The target is Gmk from Clostridia.

Target sequence: MDKIVCLVGESGSGKSTITELLEKEGYNYIQSYTTRKPRFEGEKGHIFIGDSNIAYINGTISKNELTSDVIAYTFFNGNHYWATKEQYQGKGISVYIIDPSGVKYLKEKVTDAETVVIYLKCDKEVRLLRMLKERDPKAVRDRLKNDREVFKIIQCDYVVDSNRKVEEILEDVKSIIGGEIFSIE

Starting nanobody, numbered sequentially along the chain: EVQLVESGGGLVQAGGSLRLFCAASGFTVSDYITAWLRQAPGKRREWVAMIYILGSTNYADSVKDRFTISRDNAKNTVSLQMNSLKPEDTAIYFCAAHSLRARPDTGWTIHWGQGTQVTVSS

Structure prediction before any mutation:
């Protein structure tokens, strides 16, 4: 049975870094489709469609008369973001970065794969320092404000302390996934 | 045909050491995540050590610093060095292998060995 490992965590928690490393280990990475244009050439993390000729109706995305079953969808800042069943079906273990509300929708839509939710828990102070290395202070404040609302309530199967070095976080995440793989009974 | 065969089990006194071997045939062991698991009488089967495709390792807390998993790609084997053995380590030990992605020839399967008994006497 296919398995979707959902990584959940506030900005600066290390989600993207952990996901990139897991992909190098051979896990399938579910990248969301988006109508948003890349902010810069070579931006990663999404499949950029570039054309907004997209219809989302009753849990289905239609583009050029082709339809796909949606497992996650959001409309944000004028753009569509979504993932489809084809991105995990028949691919074994997939990793997916998702927010808490998306997890709820995913569990409702996905009945042919197991979902495992790992929360990367990181103190605000540590997240602040990590974000300031790559972002200006205004962008950091905006993300911290948004995260406060989005992450008020988190339902998860596992909590991983992400205040630590990336290698330690990755080791724990891989251990959780390995335990789910080899679980019998 | 895919096969995993464990060997090296036996009786050992507490504080002793034992080395288990897992020989793989029908697939390349370095293309798979490989694990040693154990099942004590009346207990669930639990993983104790894993070696990932890129060669990193992970251990259950109960065996950390006492057990070492390693892989010999030339011999297509995985081994488990068990040191400072305790009576609580008494179990049937299983080798298992799992691809991270579905493979065209094997699909989504865990390949299991038949197990080897390790008994640690007090």
């Amino acid at each position: 049975m296919d398995k979707i490992v959902c990584l959940v965590g506030e900005s600066g928690s290390g989600k993207s870094t952990i996901t990139e490393l897991l992909e190098k280990e051979g896990y399938n990475y579910i990248q969301s489709y988006t109508t948003r244009k890349p902010r810069f050439e070579g931006e990663k993390g999404h499949i950029f469609i570039g054309d907004s000729n997209i219809a989302y109706i009753n849990g289905t995305i239609s583009k050029n008369e082709l339809t796909s079953d949606v497992i996650a969808y959001t409309f944000f800042n004028g753009n569509h973001y979504w993932a489809t069943k084809e991105q995990y079906q028949g691919k074994g273990i997939s990793v997916y970065i998702i927010d808490p509300s998306g997890v709820k929708y995913l569990k409702e839509k996905v009945t042919d794969a197991e979902t495992v939710v790992i929360y990367l828990k990181c103190d605000k102070e540590v997240r602040l320092l990590r974000m300031l290395k790559e972002r200006d202070p205004k962008a950091v404040r905006d993300r911290l404000k948004n995260d406060r609302e989005v992450f008020k309530i988190i339902q998860c199967d596992y909590v991983v302390d992400s205040n630590r070095k990336v290698e330690e976080i990755l080791e724990d995440v891989k251990s959780i996934i390995g335990g789910e793989i080899f679980s019998i009974e | 045909e895919v096969q995993l065969v464990e060997s090296g089990g036996g009786l050992v006194q507490a504080g002793g050491s034992l080395r288990l071997f897992c020989a793989a045939s029908g697939f390349t062991v370095s293309d798979y995540i490989t694990a040693w698991l154990r099942q004590a009488p009346g207990k669930r089967r639990e993983w104790v050590a894993m070696i990932y495709i890129l060669g990193s390792t992970n251990y259950a807390d109960s065996v950390k610093d006492r057990f070492t998993i390693s892989r010999d790609n030339a011999k297509n084997t995985v081994s488990l060095q068990m040191n400072s053995l305790k009576p609580e380590d008494t179990a049937i030990y299983f080798c298992a292998a799992h691809s991270l992605r579905a493979r065209p020839d094997t699909g989504w399967t865990i390949h299991w060995g038949q197990g080897t008994q390790v008994t640690v006497s007090s």

All structures and binding outcomes described here are computational predictions, not measurements.

The first candidate carried M50N+L54N in the nanobody's CDR2 loop, where M50 rested against target G178 and L54 against target E25. The predicted effect was strongly negative, and the starting design stayed. No reliable binding pose emerged. Glycine has no side chain and leaves backbone exposed for a partner to cover, so a short, polar asparagine may have been a poor substitute for methionine, though either mutation could have been responsible.

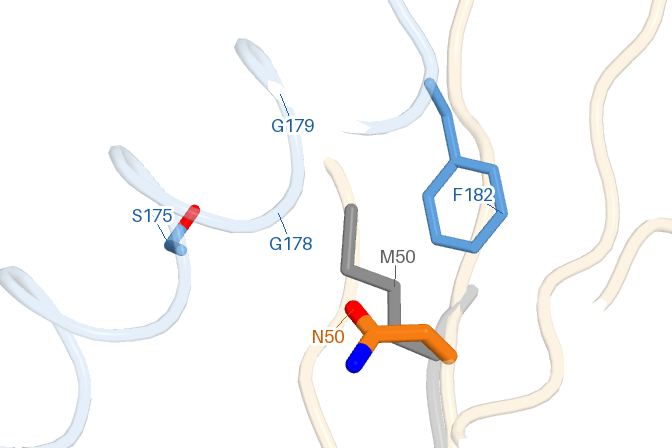
M50N, laid onto the earlier design's pose near target S175, G178, G179 and F182, with the old side chain gray, the new one orange and target residues blue. Dashes in these pictures mark polar contacts in a single prediction; only those that persist from model to model count as bonds in the text.

Next came I33L+W108I. Binder I33, in CDR1, touched target F182, while W108, in CDR3, lay against target D2, K91 and G92 and hydrogen-bonded to D2. The pair was computed to be highly favorable, making this the best design so far. L33 kept the F182 contact, I108 settled on G92, and binder R101 gained packing against target Y27 and N28. A smaller side chain may have let CDR3 sit more comfortably on the target's loops, although this candidate alone could not separate the two mutations.

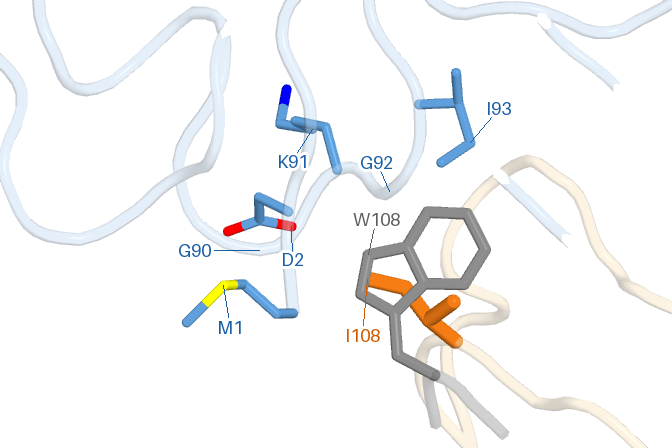
W108I beside target D2, G90, K91, G92 and I93.

I53P altered a CDR2 residue that only grazed target E25 and G26. Its predicted effect was positive, and it was carried forward. The proline itself hardly reached E25, but contacts changed around it. Binder W47 gained a hydrogen bond to the backbone of target S175 and contact with G178, and binder Y52 met target E25. Meanwhile, binder Y52 and N58 lost hydrogen bonds to the target backbone, and L54 left E25. Proline restricts the backbone, so the benefit probably came through loop shape.

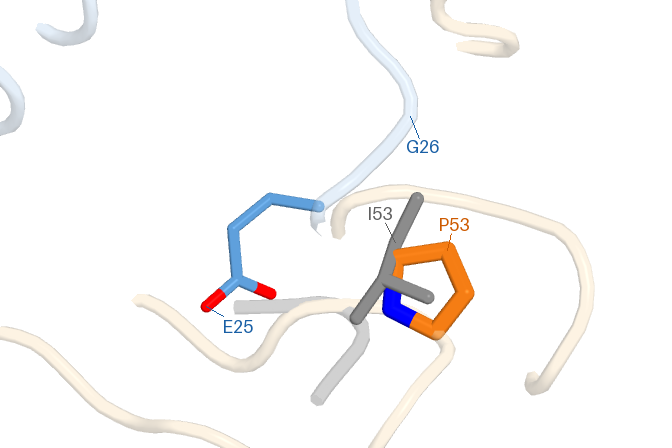
I53P next to target E25 and G26.

R101Y+I110M changed two CDR3 residues. R101 hydrogen-bonded to the backbone of target G26 and Y27 and leaned on N28, and I110 touched target F182. This candidate was computed to be very unfavorable and was dropped. Y101 only skimmed target G26 and K91, M110 reached I181 and F182, and binder W47 and N58 lost their hydrogen bonds to target S175. Either new side chain may have disturbed how the nanobody sat, so the missing arginine bonds need not have been the cause.

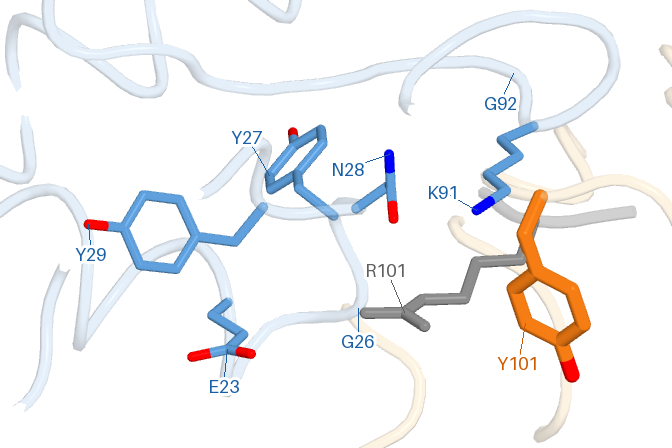
R101Y among target G26, Y27, N28 and K91.

In Y52I+I108N, the binder's tyrosine had been nestled against target E25, Y27 and K174, with a hydrogen bond to Y27, and its isoleucine had covered target G90, K91 and G92. The predicted effect was large and negative. The candidate had no dependable pose from which to read contacts. Removing an aromatic ring at one patch and a nonpolar side chain at another plausibly cost too much packing.

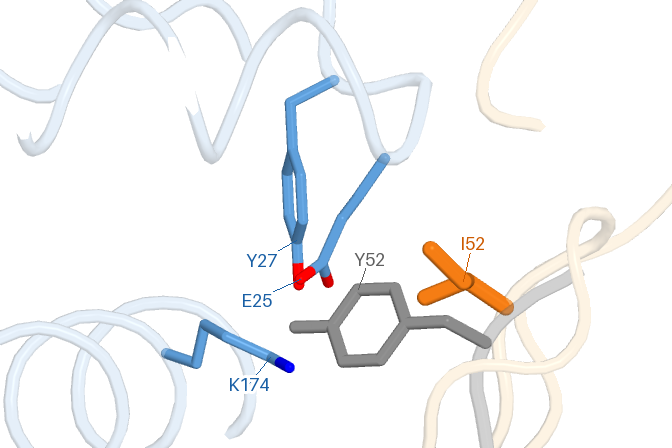
Y52I with target E25, Y27 and K174.

The single mutation H98V replaced a CDR3 histidine lying against target I181 and F182. It was computed to be strongly unfavorable. Valine still touched both residues, but the pose shifted: binder W47 lost its hold on target S175 and G178, and binder I108 left target K91. Histidine's shape or polarity may help seat the nanobody, even beside two hydrophobic partners.

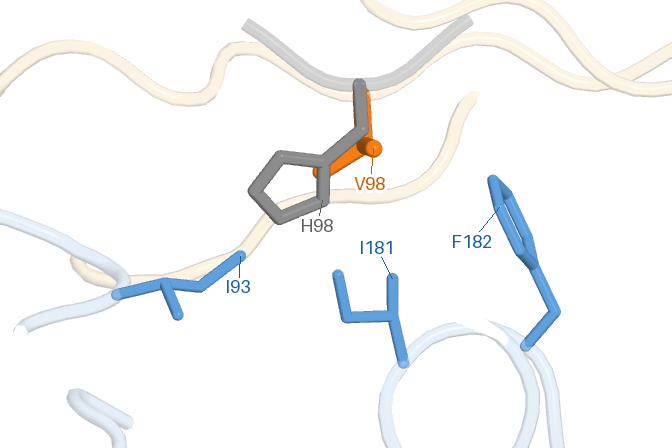
H98V near target I93, I181 and F182.

N58L+I110T followed. In CDR2, N58 touched target K174 and hydrogen-bonded to S175, while in CDR3, I110 still met target F182. The predicted effect was positive, and both mutations joined the best design so far. L58 spread across target E171, K174 and S175, and T110 kept the F182 contact, although binder W47 gave up its S175 hydrogen bond and G178 contact. Leucine may suit this helix because even charged residues such as lysine and glutamate offer nonpolar carbon stems to rest on. Neither mutation was tested alone, so the credit cannot be assigned.

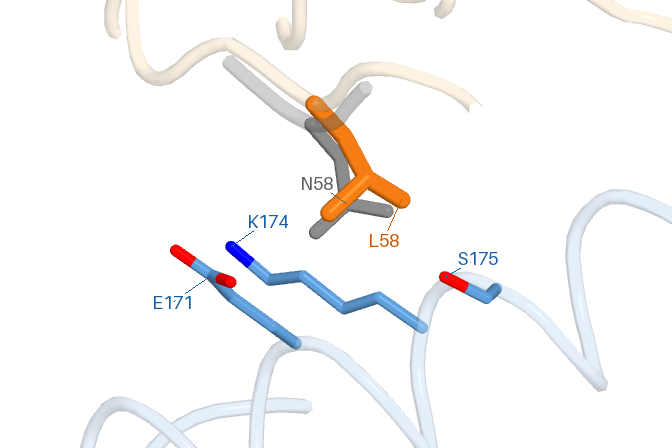
N58L alongside target E171, K174 and S175.

I108W put tryptophan back where the binder's isoleucine touched target K91 and G92. This was computed to be unfavorable, so isoleucine stayed. Tryptophan contacted the same two residues, without its earlier hydrogen bond to target D2. The larger ring seemingly added bulk for no return, which suggests that W108I had contributed to the earlier gain.

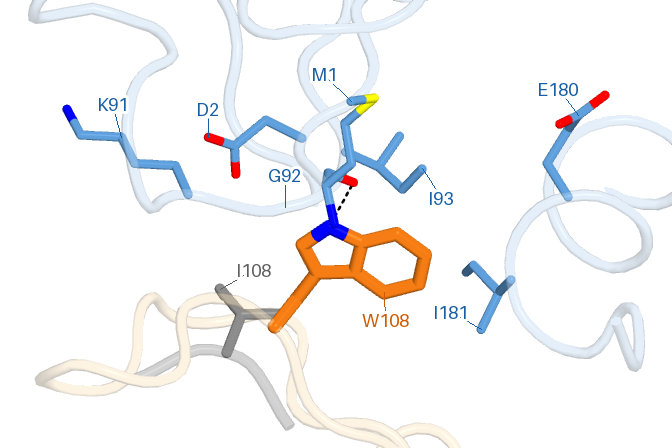
I108W with target D2, K91, G92, I93 and I181.

With L33D+L100F, two binder leucines were replaced: L33 on target F182, and CDR3's L100 on target G26 and Y27. A strongly negative effect was predicted, and both leucines were retained. No convincing pose was found. Burying a charged aspartate against phenylalanine would probably be costly, and the new ring at binder position 100 might also have crowded the target loop.

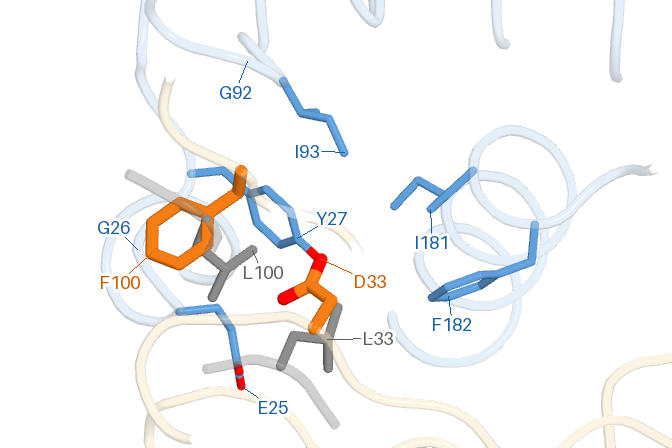
L100F and L33D near target G26, Y27, I181 and F182.

R101T exchanged the CDR3 arginine, which by then hydrogen-bonded only to the backbone of target G26. The mutation was computed to be roughly neutral, and the best design so far kept arginine. Threonine made only glancing contact with G26, implying that the hydrogen bond was worth little in this setting.

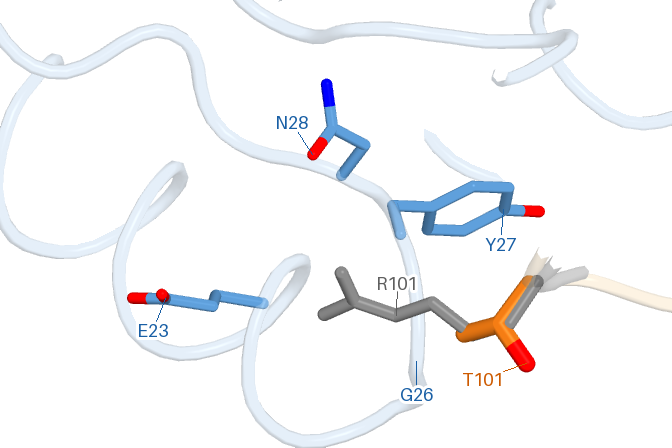
R101T beside target E23, G26, Y27 and N28.

Another candidate combined Y52H+T110A. Binder Y52 lay against target E25, Y27 and K174 and hydrogen-bonded to Y27, while binder T110 touched target F182. The predicted effect was sharply negative. Histidine preserved the Y27 bond and the Y27 and K174 packing but missed E25. Alanine found no lasting contact, and binder L54 came away from target K24. Both replacements were smaller, so lost surface contact is a likely explanation.

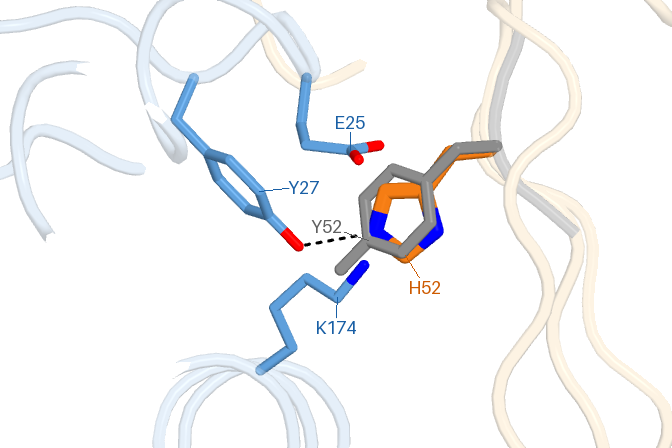
Y52H facing target E25, Y27 and K174.

Y52E+T110E placed glutamate at the same two binder positions, in place of the tyrosine on target E25, Y27 and K174 and the threonine on target F182. It was computed to be highly unfavorable. E52 formed a salt bridge with target K174 but also sat near the negative charge of target E25, and E110 scarcely reached target I181 and F182. The pose moved, separating binder L54, S56 and K64 from target K24, E25 and E171, respectively. Repulsion and poorer packing probably outweighed the new salt bridge.

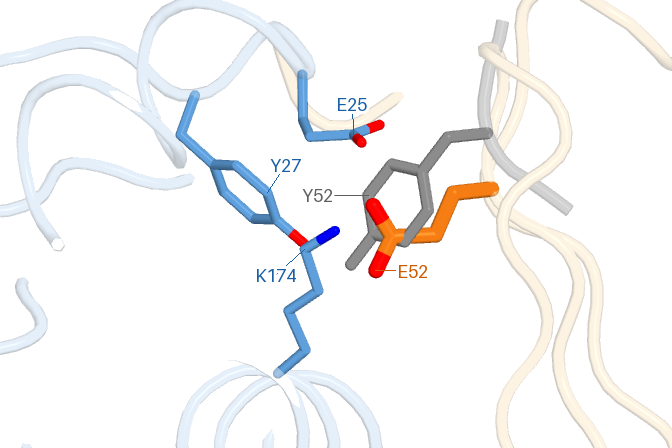
Y52E among target E25, Y27 and K174.

S56G+L100S involved a CDR2 serine that hydrogen-bonded to target E25 and the CDR3 leucine on target G26 and Y27. Here the predicted effect was strongly negative. G56 had no stable target contact, and binder L54 lost target K24. S100 touched target Y27 and hydrogen-bonded to the E25 backbone. That new bond apparently could not make up for lost contacts or for the flexibility glycine may have added.

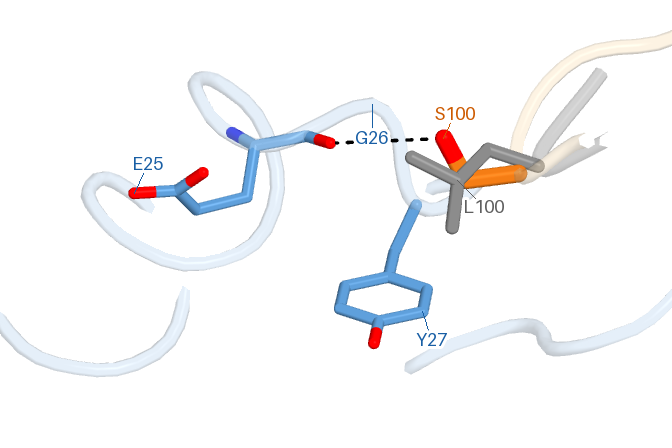
L100S near target E25, G26 and Y27.

L100I swapped that same binder leucine, on target G26 and Y27, for its isomer. Predicted binding was essentially unchanged, and leucine stayed. Isoleucine held both contacts, binder S56 gained a hydrogen bond to target K174, and binder R101 gained packing on target G26. The extra contacts brought no evident benefit, but the site seemed to accept either nonpolar side chain of this size.

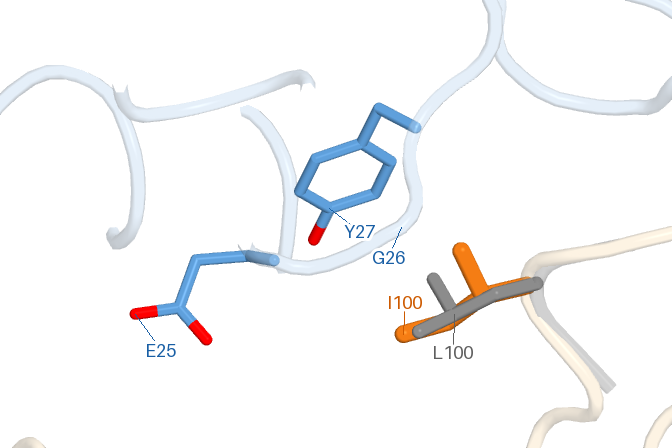
L100I with target E25, G26 and Y27.

H98L+L100V replaced the binder histidine on target I181 and F182 and the leucine on target G26 and Y27. The combination was computed to be very unfavorable and was not kept. V100 retained both contacts, but L98 touched only I181, and binder T110 also lost F182. Gains elsewhere, including a salt bridge from binder R44 to target E185, did not compensate. Given H98V, losing histidine is the likelier cause, though the shorter V100 may have contributed.

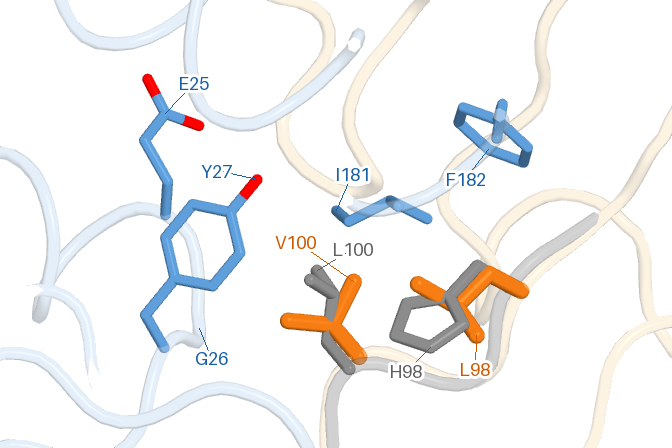
L100V and H98L beside target G26, Y27, I181 and F182.

The best design overall carried I33L+I53P+N58L+W108I+I110T. Together these mutations were computed to be strongly favorable relative to the start, and the interface was predicted with confidence.

Final sequence: EVQLVESGGGLVQAGGSLRLFCAASGFTVSDYLTAWLRQAPGKRREWVAMIYPLGSTLYADSVKDRFTISRDNAKNTVSLQMNSLKPEDTAIYFCAAHSLRARPDTGITTHWGQGTQVTVSS

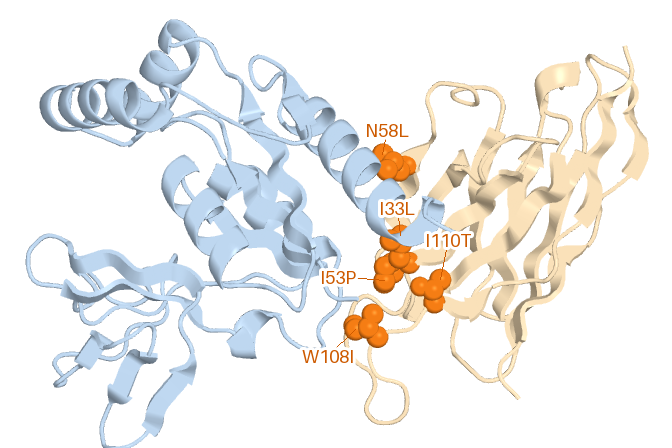
The whole final complex, with the target pale blue, the binder pale orange and side chains that differ from the start as orange spheres.

Against Gmk, the predictions favor a binder that surrounds target F182 with a mostly nonpolar pocket, here built from binder L33, A35, L37, M50, A96, H98, T110 and W112. Histidine was preferred at 98, where valine alone was enough to make the design much worse. In CDR2, they favor a tyrosine at 52 spanning target E25, Y27 and K174, and a proline at 53. The best design also placed binder L54 on target K24, S56 in a hydrogen bond with target E25, and L58 along the target's E171 to S175 helix, though these positions and 52 were only changed in pairs.

On the target's loops, the predictions favor medium-sized nonpolar side chains: leucine or isoleucine at binder 100 against target G26 and Y27, and isoleucine over tryptophan at binder 108 against target K91 and G92. Binder 101 tolerated either arginine or threonine. Judging mostly from paired mutations, the things to avoid are negative charge near target F182 or E25, smaller residues at binder 52, and short polar side chains in place of the packing at binder 50, 54, 100 and 108.